Biochemist: The target is a PDZ domain from Caenorhabditis elegans Disks large homolog 1: NIVLEKGHTGLGFSITGGMDQPTEDGDTSIYVTNIIEGGAALADGRMRKNDIITAVNNTNCENVKHEVAVNALKSSGNVVSLSLKRRK

The starting binder is a nanobody: EVQLVESGGGTVQPGGSLRLSCEVSGTTDIIKEMGWDRQAPGKQRELVATITDGGTIDYADSVKGRFAISRDKDKNTVYLEMNNLKPEDTAVYYCDVVLYNPRRGDTRISWGQGTQVTVSS

Predicted starting complex, target first:
């Protein structure tokens, strides 16, 4: 798990995926696609592109619509706990 | 680099009104949603109001009937009209924006620095 603090650039990463946006293989996971230069995620250093977000604080992000993950991030507070899963 | 500039905060008496503004600049990403959240001292940050690019509006129960969100699509600006303000509305109010990059197919969220709203007698 990673704990990030929101800065002026937010959390510093972009996401894709969700139940309404599955991959070609039918994967419904929320993926990290971009780690933003100068942002909190990059400064922390533990998050990597293609990590799967499984939870934001106490909100489960497995098999959820994209909007659910977005809303969880929006309401997450200044200090955010992210549960991540990394394949391979 | 995306920039969110909030304005319009201040101190008012109970029953008073304020209008917050937030202008989004510095990005070519598509703005999918704009909104406001707030954090009072010692409390968790909460969503206050949202407006989507399709015009769907949602409010927290605590502000329904008193606050109104709107946007100016030409200026990428979101507004929050706050009426009949109460001491419990005292908080730092943050503008938020949900951005979509059509080339990458991904979503990010940005927040402003916040503007203080104080309701005191």
């Amino acid at each position: 798990n990673i704990v990030l603090e929101k800065g002026h650039t937010g959390l510093g990463f972009s996401i894709t995926g969700g139940m309404d946006q599955p991959t070609e293989d039918g994967d419904t996971s929320i993926y990290v696609t971009n780690i933003i230069e100068g942002g909190a995620a990059l400064a922390d250093g533990r998050m990597r592109k293609n990590d799967i977000i499984t939870a934001v604080n106490n909100t489960n992000c497995e098999n959820v619509k994209h909007e659910v993950a977005v809303n969880a991030l929006k309401s997450s507070g200044n200090v955010v706990s992210l549960s991540l899963k990394r394949r391979k | 680099e995306v920039q969110l500039v909030e304005s319009g905060g201040g101190t008012v008496q109970p029953g008073g009104s304020l209008r917050l503004s937030c202008e989004v600049s510095g990005t070519t990403d598509i703005i999918k949603e704009m909104g406001w959240d707030r954090q009072a001292p010692g409390k968790q940050r909460e969503l206050v109001a949202t407006i989507t690019d399709g015009g769907t509006i949602d409010y927290a129960d605590s502000v329904k009937g008193r606050f109104a969100i709107s946007r100016d699509k030409d200026k990428n600006t979101v507004y929050l009209e706050m009426n009949n303000l109460k001491p419990e509305d005292t908080a730092v109010y943050y503008c938020d924006v949900v951005l979509y990059n059509p080339r990458r197919g991904d979503t990010r969220i940005s927040w402003g620095q916040g503007t203080q709203v104080t309701v005191s007698s």

How do they fit together?

Structural biologist: Every structure and change in binding here comes from computation, not experiment. Numbering is sequential along each chain, not an antibody scheme. The binder's CDR3 runs along the target strand spanning F13 to T16, with T107 pairing backbone to backbone with target I15. Binder I109 and framework W111 rest against the helix carrying target L73 and K74, and binder E33 and D96 form salt bridges with that lysine.

Biochemist: What does the first step, T50S, do?

Structural biologist: The binder's T50, in CDR2, only grazes target K74. Predicted affinity is essentially unchanged. Serine grazes the lysine too, so the missing methyl group probably contributes little.

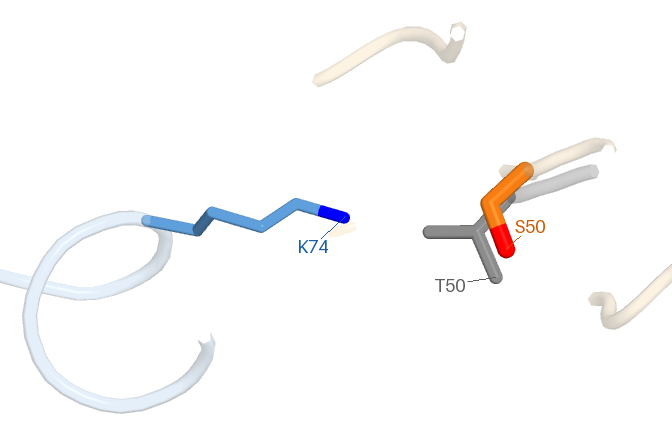
T50S beside target K74, with the old side chain gray, the new one orange and target residues blue. Here and below, any dashes link polar atoms that lie close in one sampled model; the description keeps to bonds found in a majority of the models.

Biochemist: And D106Y, in CDR3?

Structural biologist: D106 lies against target S14 and T33 and hydrogen-bonds to T33. Predicted affinity decreases sharply. No reliable binding pose emerges, so I can only infer that a bulky ring cannot replace the small carboxylate.

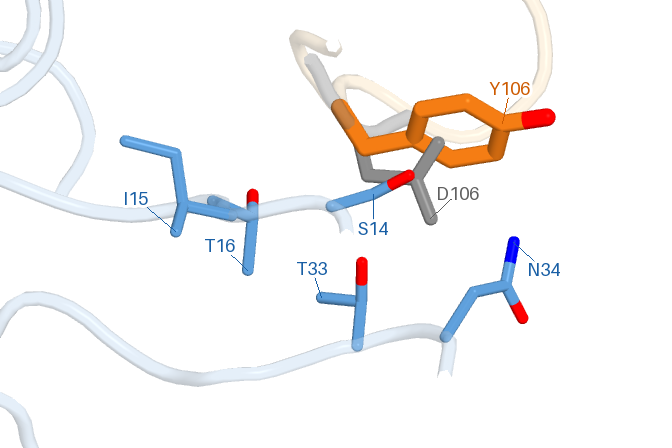
D106Y with target S14, I15, T16, T33 and N34.

Biochemist: What about D96E?

Structural biologist: D96, in CDR3, makes a salt bridge to target K74. Predicted affinity holds steady. The longer glutamate hardly touches K74, which suggests this particular bridge is dispensable in the starting design.

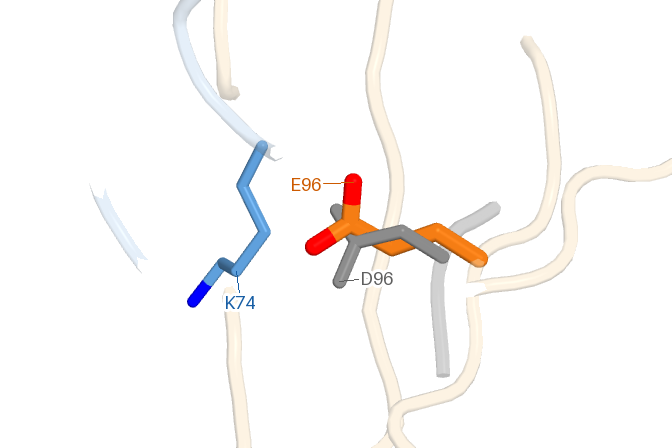
D96E next to target K74.

Biochemist: How does G105M fare?

Structural biologist: This CDR3 glycine hydrogen-bonds to target T16 through its backbone. There is no real change in predicted affinity. Methionine keeps that bond and adds no contact, so its side chain probably points away.

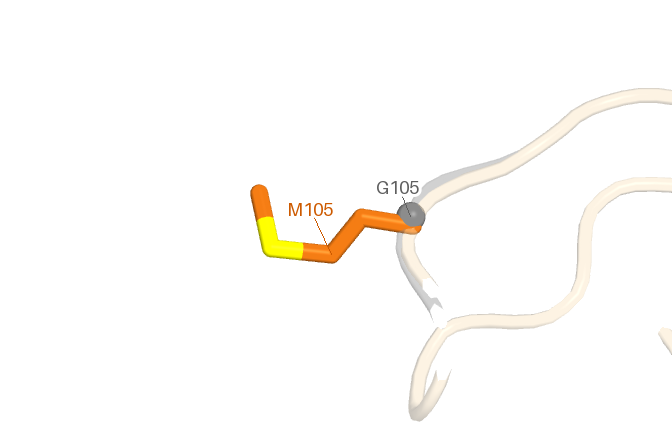
G105M, with no target residue near enough to be drawn.

Biochemist: And D106P?

Structural biologist: This replaces the aspartate that contacts target S14 and T33. The decrease in predicted affinity is large, and the complex cannot be modelled with confidence. Proline cannot make the side-chain hydrogen bond and may also distort the loop.

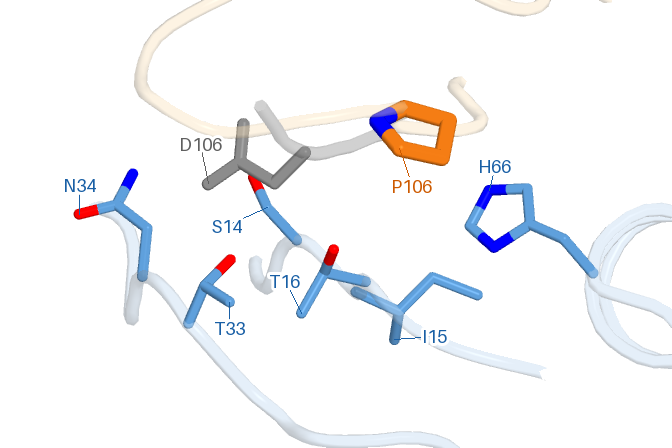
D106P, laid onto the earlier design's pose, with target S14, I15, T16, T33, N34 and H66.

Biochemist: What happens with E33W, in CDR1?

Structural biologist: The binder's E33 forms a salt bridge with target K74. Predicted affinity decreases. Tryptophan leans on the lysine but cannot pair with its charge. The binder also loses the D96 bridge and the W111 contact to K74, along with R45's contact to target G77, so the ring may disturb the surrounding fit.

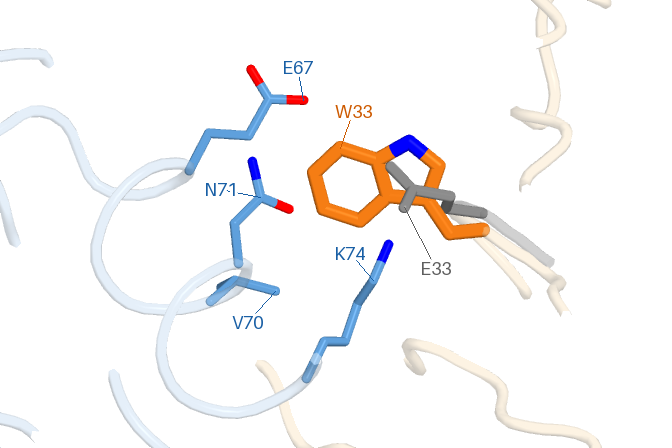
E33W with target E67, V70, N71 and K74.

Biochemist: Next comes G105S+T107Y+R108M, all in CDR3.

Structural biologist: G105 bonds through its backbone to target T16, T107 pairs with I15 and hydrogen-bonds to H66, and R108 lies against S14. Predicted affinity increases, making this the best design so far. Both backbone interactions survive, Y107 now rests on H66, and M108 reaches target I36. Binder D96 presses closer to K74, while V98 eases off V70 and K74. Added aromatic and hydrophobic contact could explain the gain, but this step cannot divide the credit.

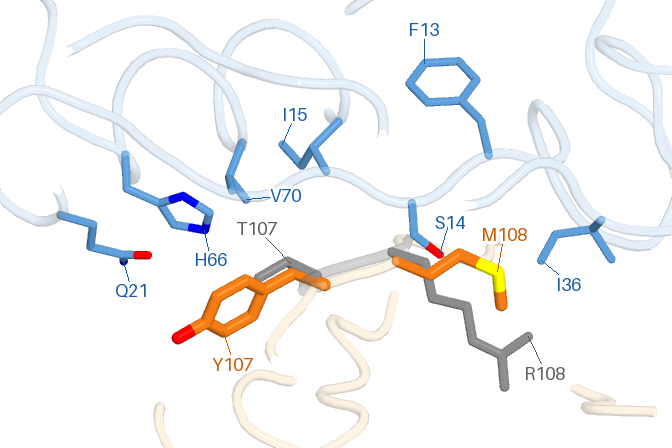
T107Y and R108M with target F13, S14, I15, Q21, I36, H66 and V70.

Biochemist: From that design, what does R104Y+S105D+Y107H do?

Structural biologist: Binder R104 lies on target N34, S105 makes the backbone bond to T16, and Y107 pairs with I15 and rests on H66. Together the mutations decrease predicted affinity. Y104 scarcely reaches N34, and binder L47 loses K74. D105 keeps its backbone bond, and H107 keeps the tyrosine's contacts while adding a hydrogen bond to H66. Looser packing may be responsible, though no mutation is isolated.

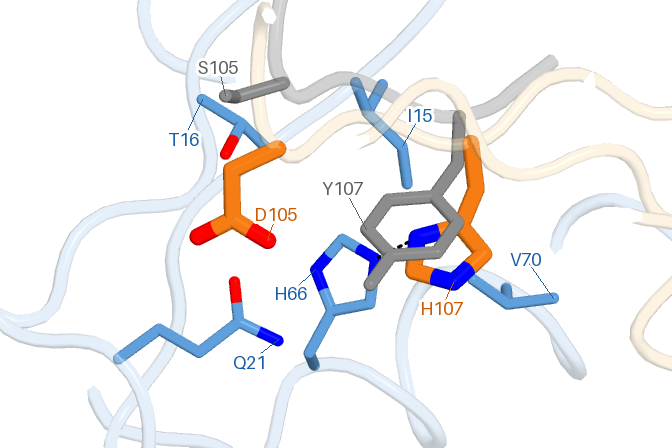
Y107H and S105D with target I15, T16, Q21, H66 and V70.

Biochemist: And D96E+R104G+S105F?

Structural biologist: D96 touches and charge-pairs with target K74, R104 contacts N34, and S105 bonds to T16. Predicted affinity decreases steeply, leaving no trustworthy pose. The starting design tolerates D96E and a large residue at 105, which casts suspicion on R104G, but the combination or the altered loop could also be responsible.

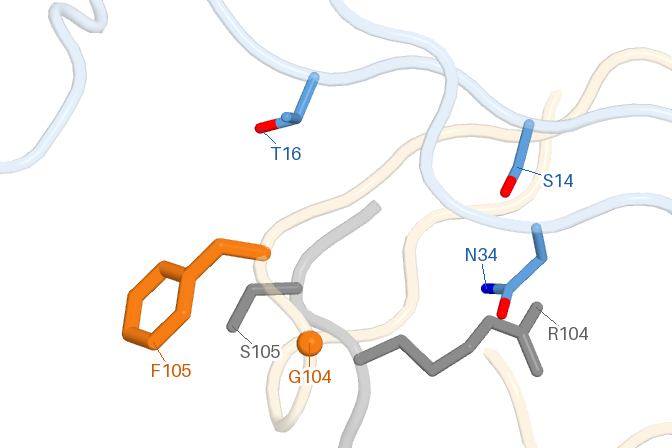
S105F and R104G with target S14, T16 and N34.

Biochemist: What does D106Y do in the best design so far?

Structural biologist: D106 still contacts target S14 and hydrogen-bonds to T33. Again predicted affinity decreases greatly, with no dependable pose. The new neighbors apparently do nothing to accommodate the ring.

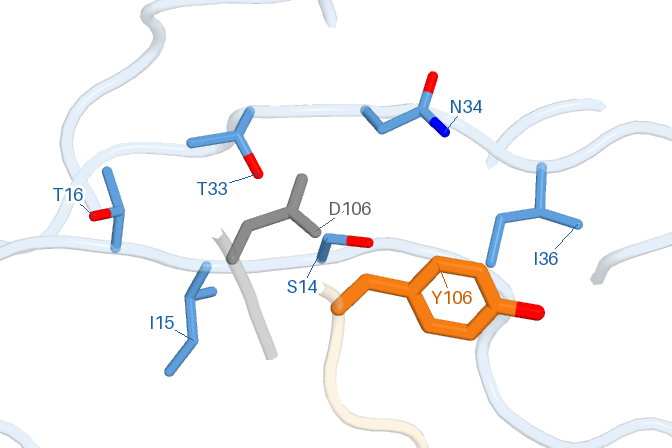
D106Y with target S14, I15, T16, T33, N34 and I36.

Biochemist: Y107F removes a hydroxyl. What follows?

Structural biologist: Y107 pairs with target I15 and lays its ring on H66. Predicted affinity decreases. Phenylalanine keeps both interactions, and binder V98 even regains V70. The hydroxyl seems to matter, but the contacts do not show why.

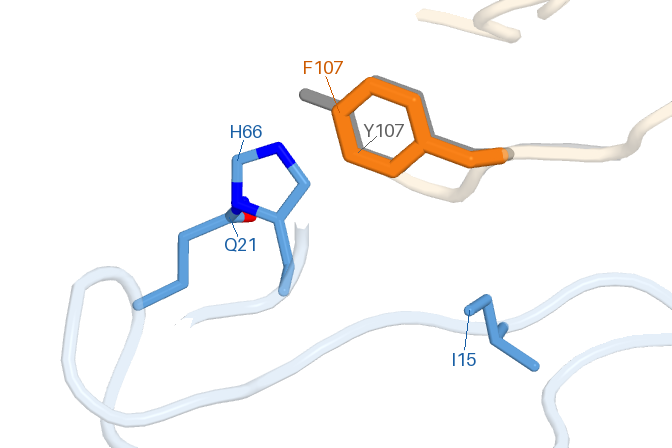
Y107F with target I15, Q21 and H66.

Biochemist: And I109T?

Structural biologist: I109, in CDR3, nestles against V70, L73 and K74 on the target helix. A large decrease in predicted affinity follows, and the binder has no convincing placement. Threonine is smaller and polar, so it probably leaves this hydrophobic patch poorly covered.

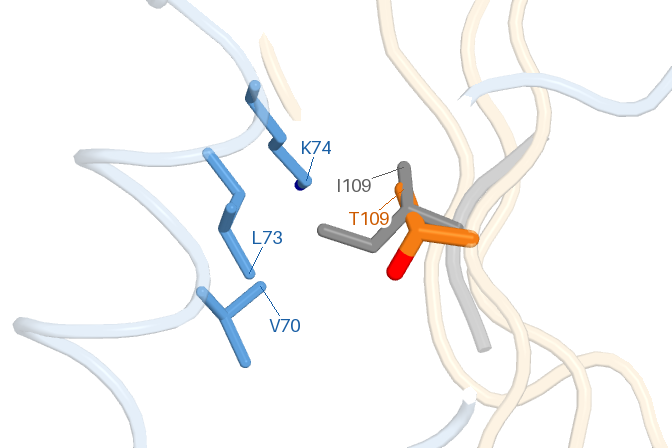
I109T, laid onto the earlier design's pose, with target V70, L73 and K74.

Biochemist: What about Y107H alone?

Structural biologist: It replaces the tyrosine that pairs with target I15 and rests on H66. Predicted affinity decreases. Histidine retains the backbone pairing and hydrogen-bonds to H66, but no longer packs against it, while binder M108 picks up S14. A hydrogen bond apparently cannot substitute for tyrosine's larger, hydroxyl-bearing ring.

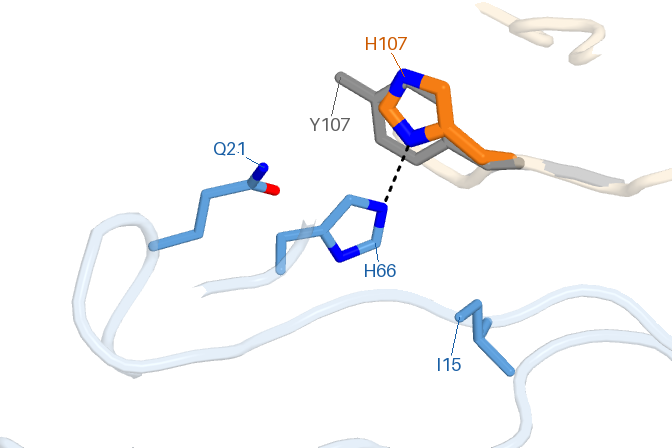
Y107H with target I15, Q21 and H66.

Biochemist: How about D106T?

Structural biologist: The aspartate sits against target S14 and T33, hydrogen-bonded to the latter. With threonine, predicted affinity decreases drastically and the pose becomes uncertain. Being small and polar is evidently not enough. Since tyrosine and proline fare similarly, the carboxylate's charge or geometry is probably what counts.

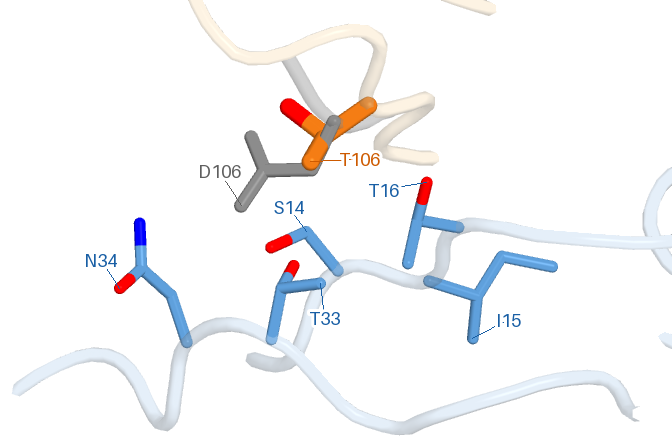
D106T with target S14, I15, T16, T33 and N34.

Biochemist: What does E33R do?

Structural biologist: It reverses the charge of a binder residue paired with target K74. Predicted affinity decreases by a wide margin. Arginine finds a salt bridge to target E67 and a hydrogen bond to N71, but sits close to the positive K74, and binder L47 loses its contact with that lysine. Trading attraction for repulsion likely outweighs the new bonds.

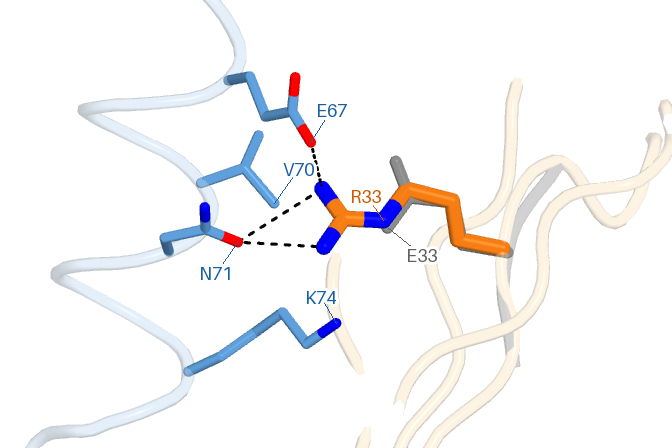
E33R with target E67, V70, N71 and K74.

Biochemist: And V98E?

Structural biologist: By now V98, in CDR3, only brushes target V70 and K74. Predicted affinity increases, and this becomes the best design so far. Glutamate lies along V70 and hydrogen-bonds to target H66, although binder S105 loses its backbone bond to T16. The longer side chain seems to suit a spot where its carbons meet a valine and its tip a histidine.

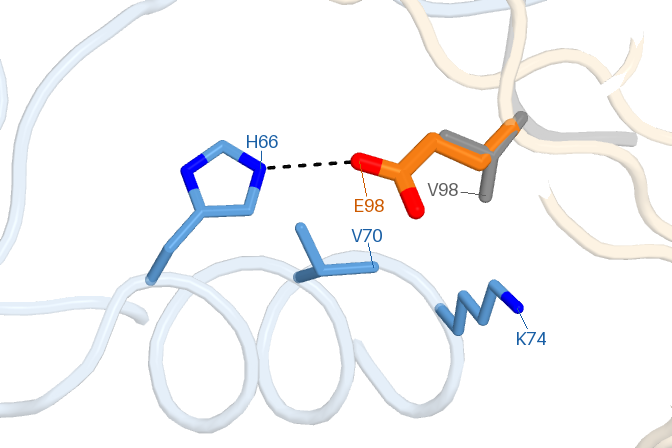
V98E with target H66, V70 and K74.

Biochemist: With E98 in place, what does S110R do?

Structural biologist: S110, in CDR3, makes only glancing contact with T9 in a target loop. The mutation increases predicted affinity and joins the best design so far. Arginine settles against T9 with no new salt bridge, so the benefit probably comes from its reach.

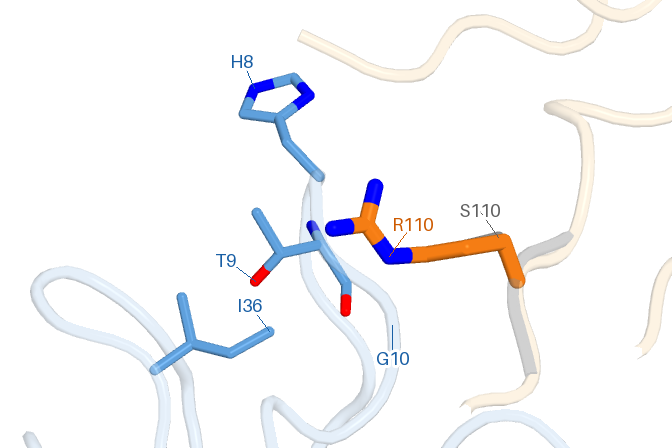
S110R with target H8, T9, G10 and I36.

Biochemist: And E33L?

Structural biologist: Binder E33 still forms its salt bridge with target K74. Leucine decreases predicted affinity. Like tryptophan, it touches the lysine without complementing its charge, which suggests that hydrophobic contact cannot replace the acid.

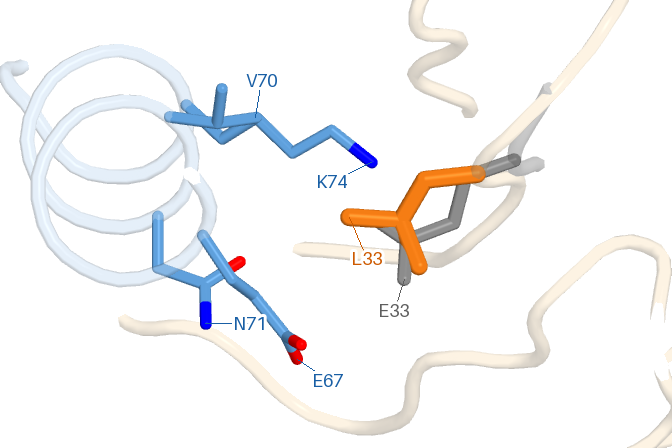
E33L with target E67, V70, N71 and K74.

Biochemist: Which design is best overall?

Structural biologist: The one carrying V98E+G105S+T107Y+R108M+S110R. Its interface is confidently modelled, and its predicted affinity shows a large increase over the start.

Its sequence is: EVQLVESGGGTVQPGGSLRLSCEVSGTTDIIKEMGWDRQAPGKQRELVATITDGGTIDYADSVKGRFAISRDKDKNTVYLEMNNLKPEDTAVYYCDVELYNPRRSDYMIRWGQGTQVTVSS

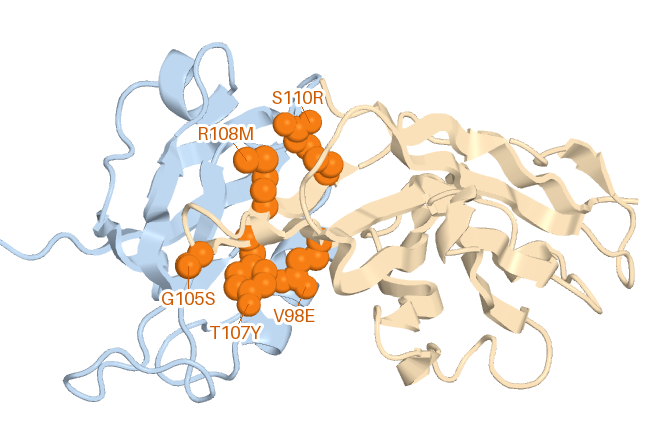
The whole final complex, with the target pale blue, the binder pale orange and side chains that differ from the start as orange spheres.

Biochemist: So what does this target want from a binder?

Structural biologist: The predictions favor a CDR3 that pairs with target I15 and contacts both that strand and the neighboring helix. On the binder, they favor aspartate at 106 for target T33, hydrophobic isoleucine at 109 for V70 and L73, and glutamate at 33 for K74. Around target H66 they prefer tyrosine at 107 and glutamate at 98, and against T9 a long arginine at 110. Methionine at 108 and framework W111 add packing, though neither is tested alone. Binder positions 50, 96 and 105 each tolerate the single mutation tried in the starting design.

The predictions argue against replacing D106, making 109 small and polar, swapping Y107 for phenylalanine or histidine, and putting a hydrophobic or, especially, a positive side chain at binder position 33, facing target K74.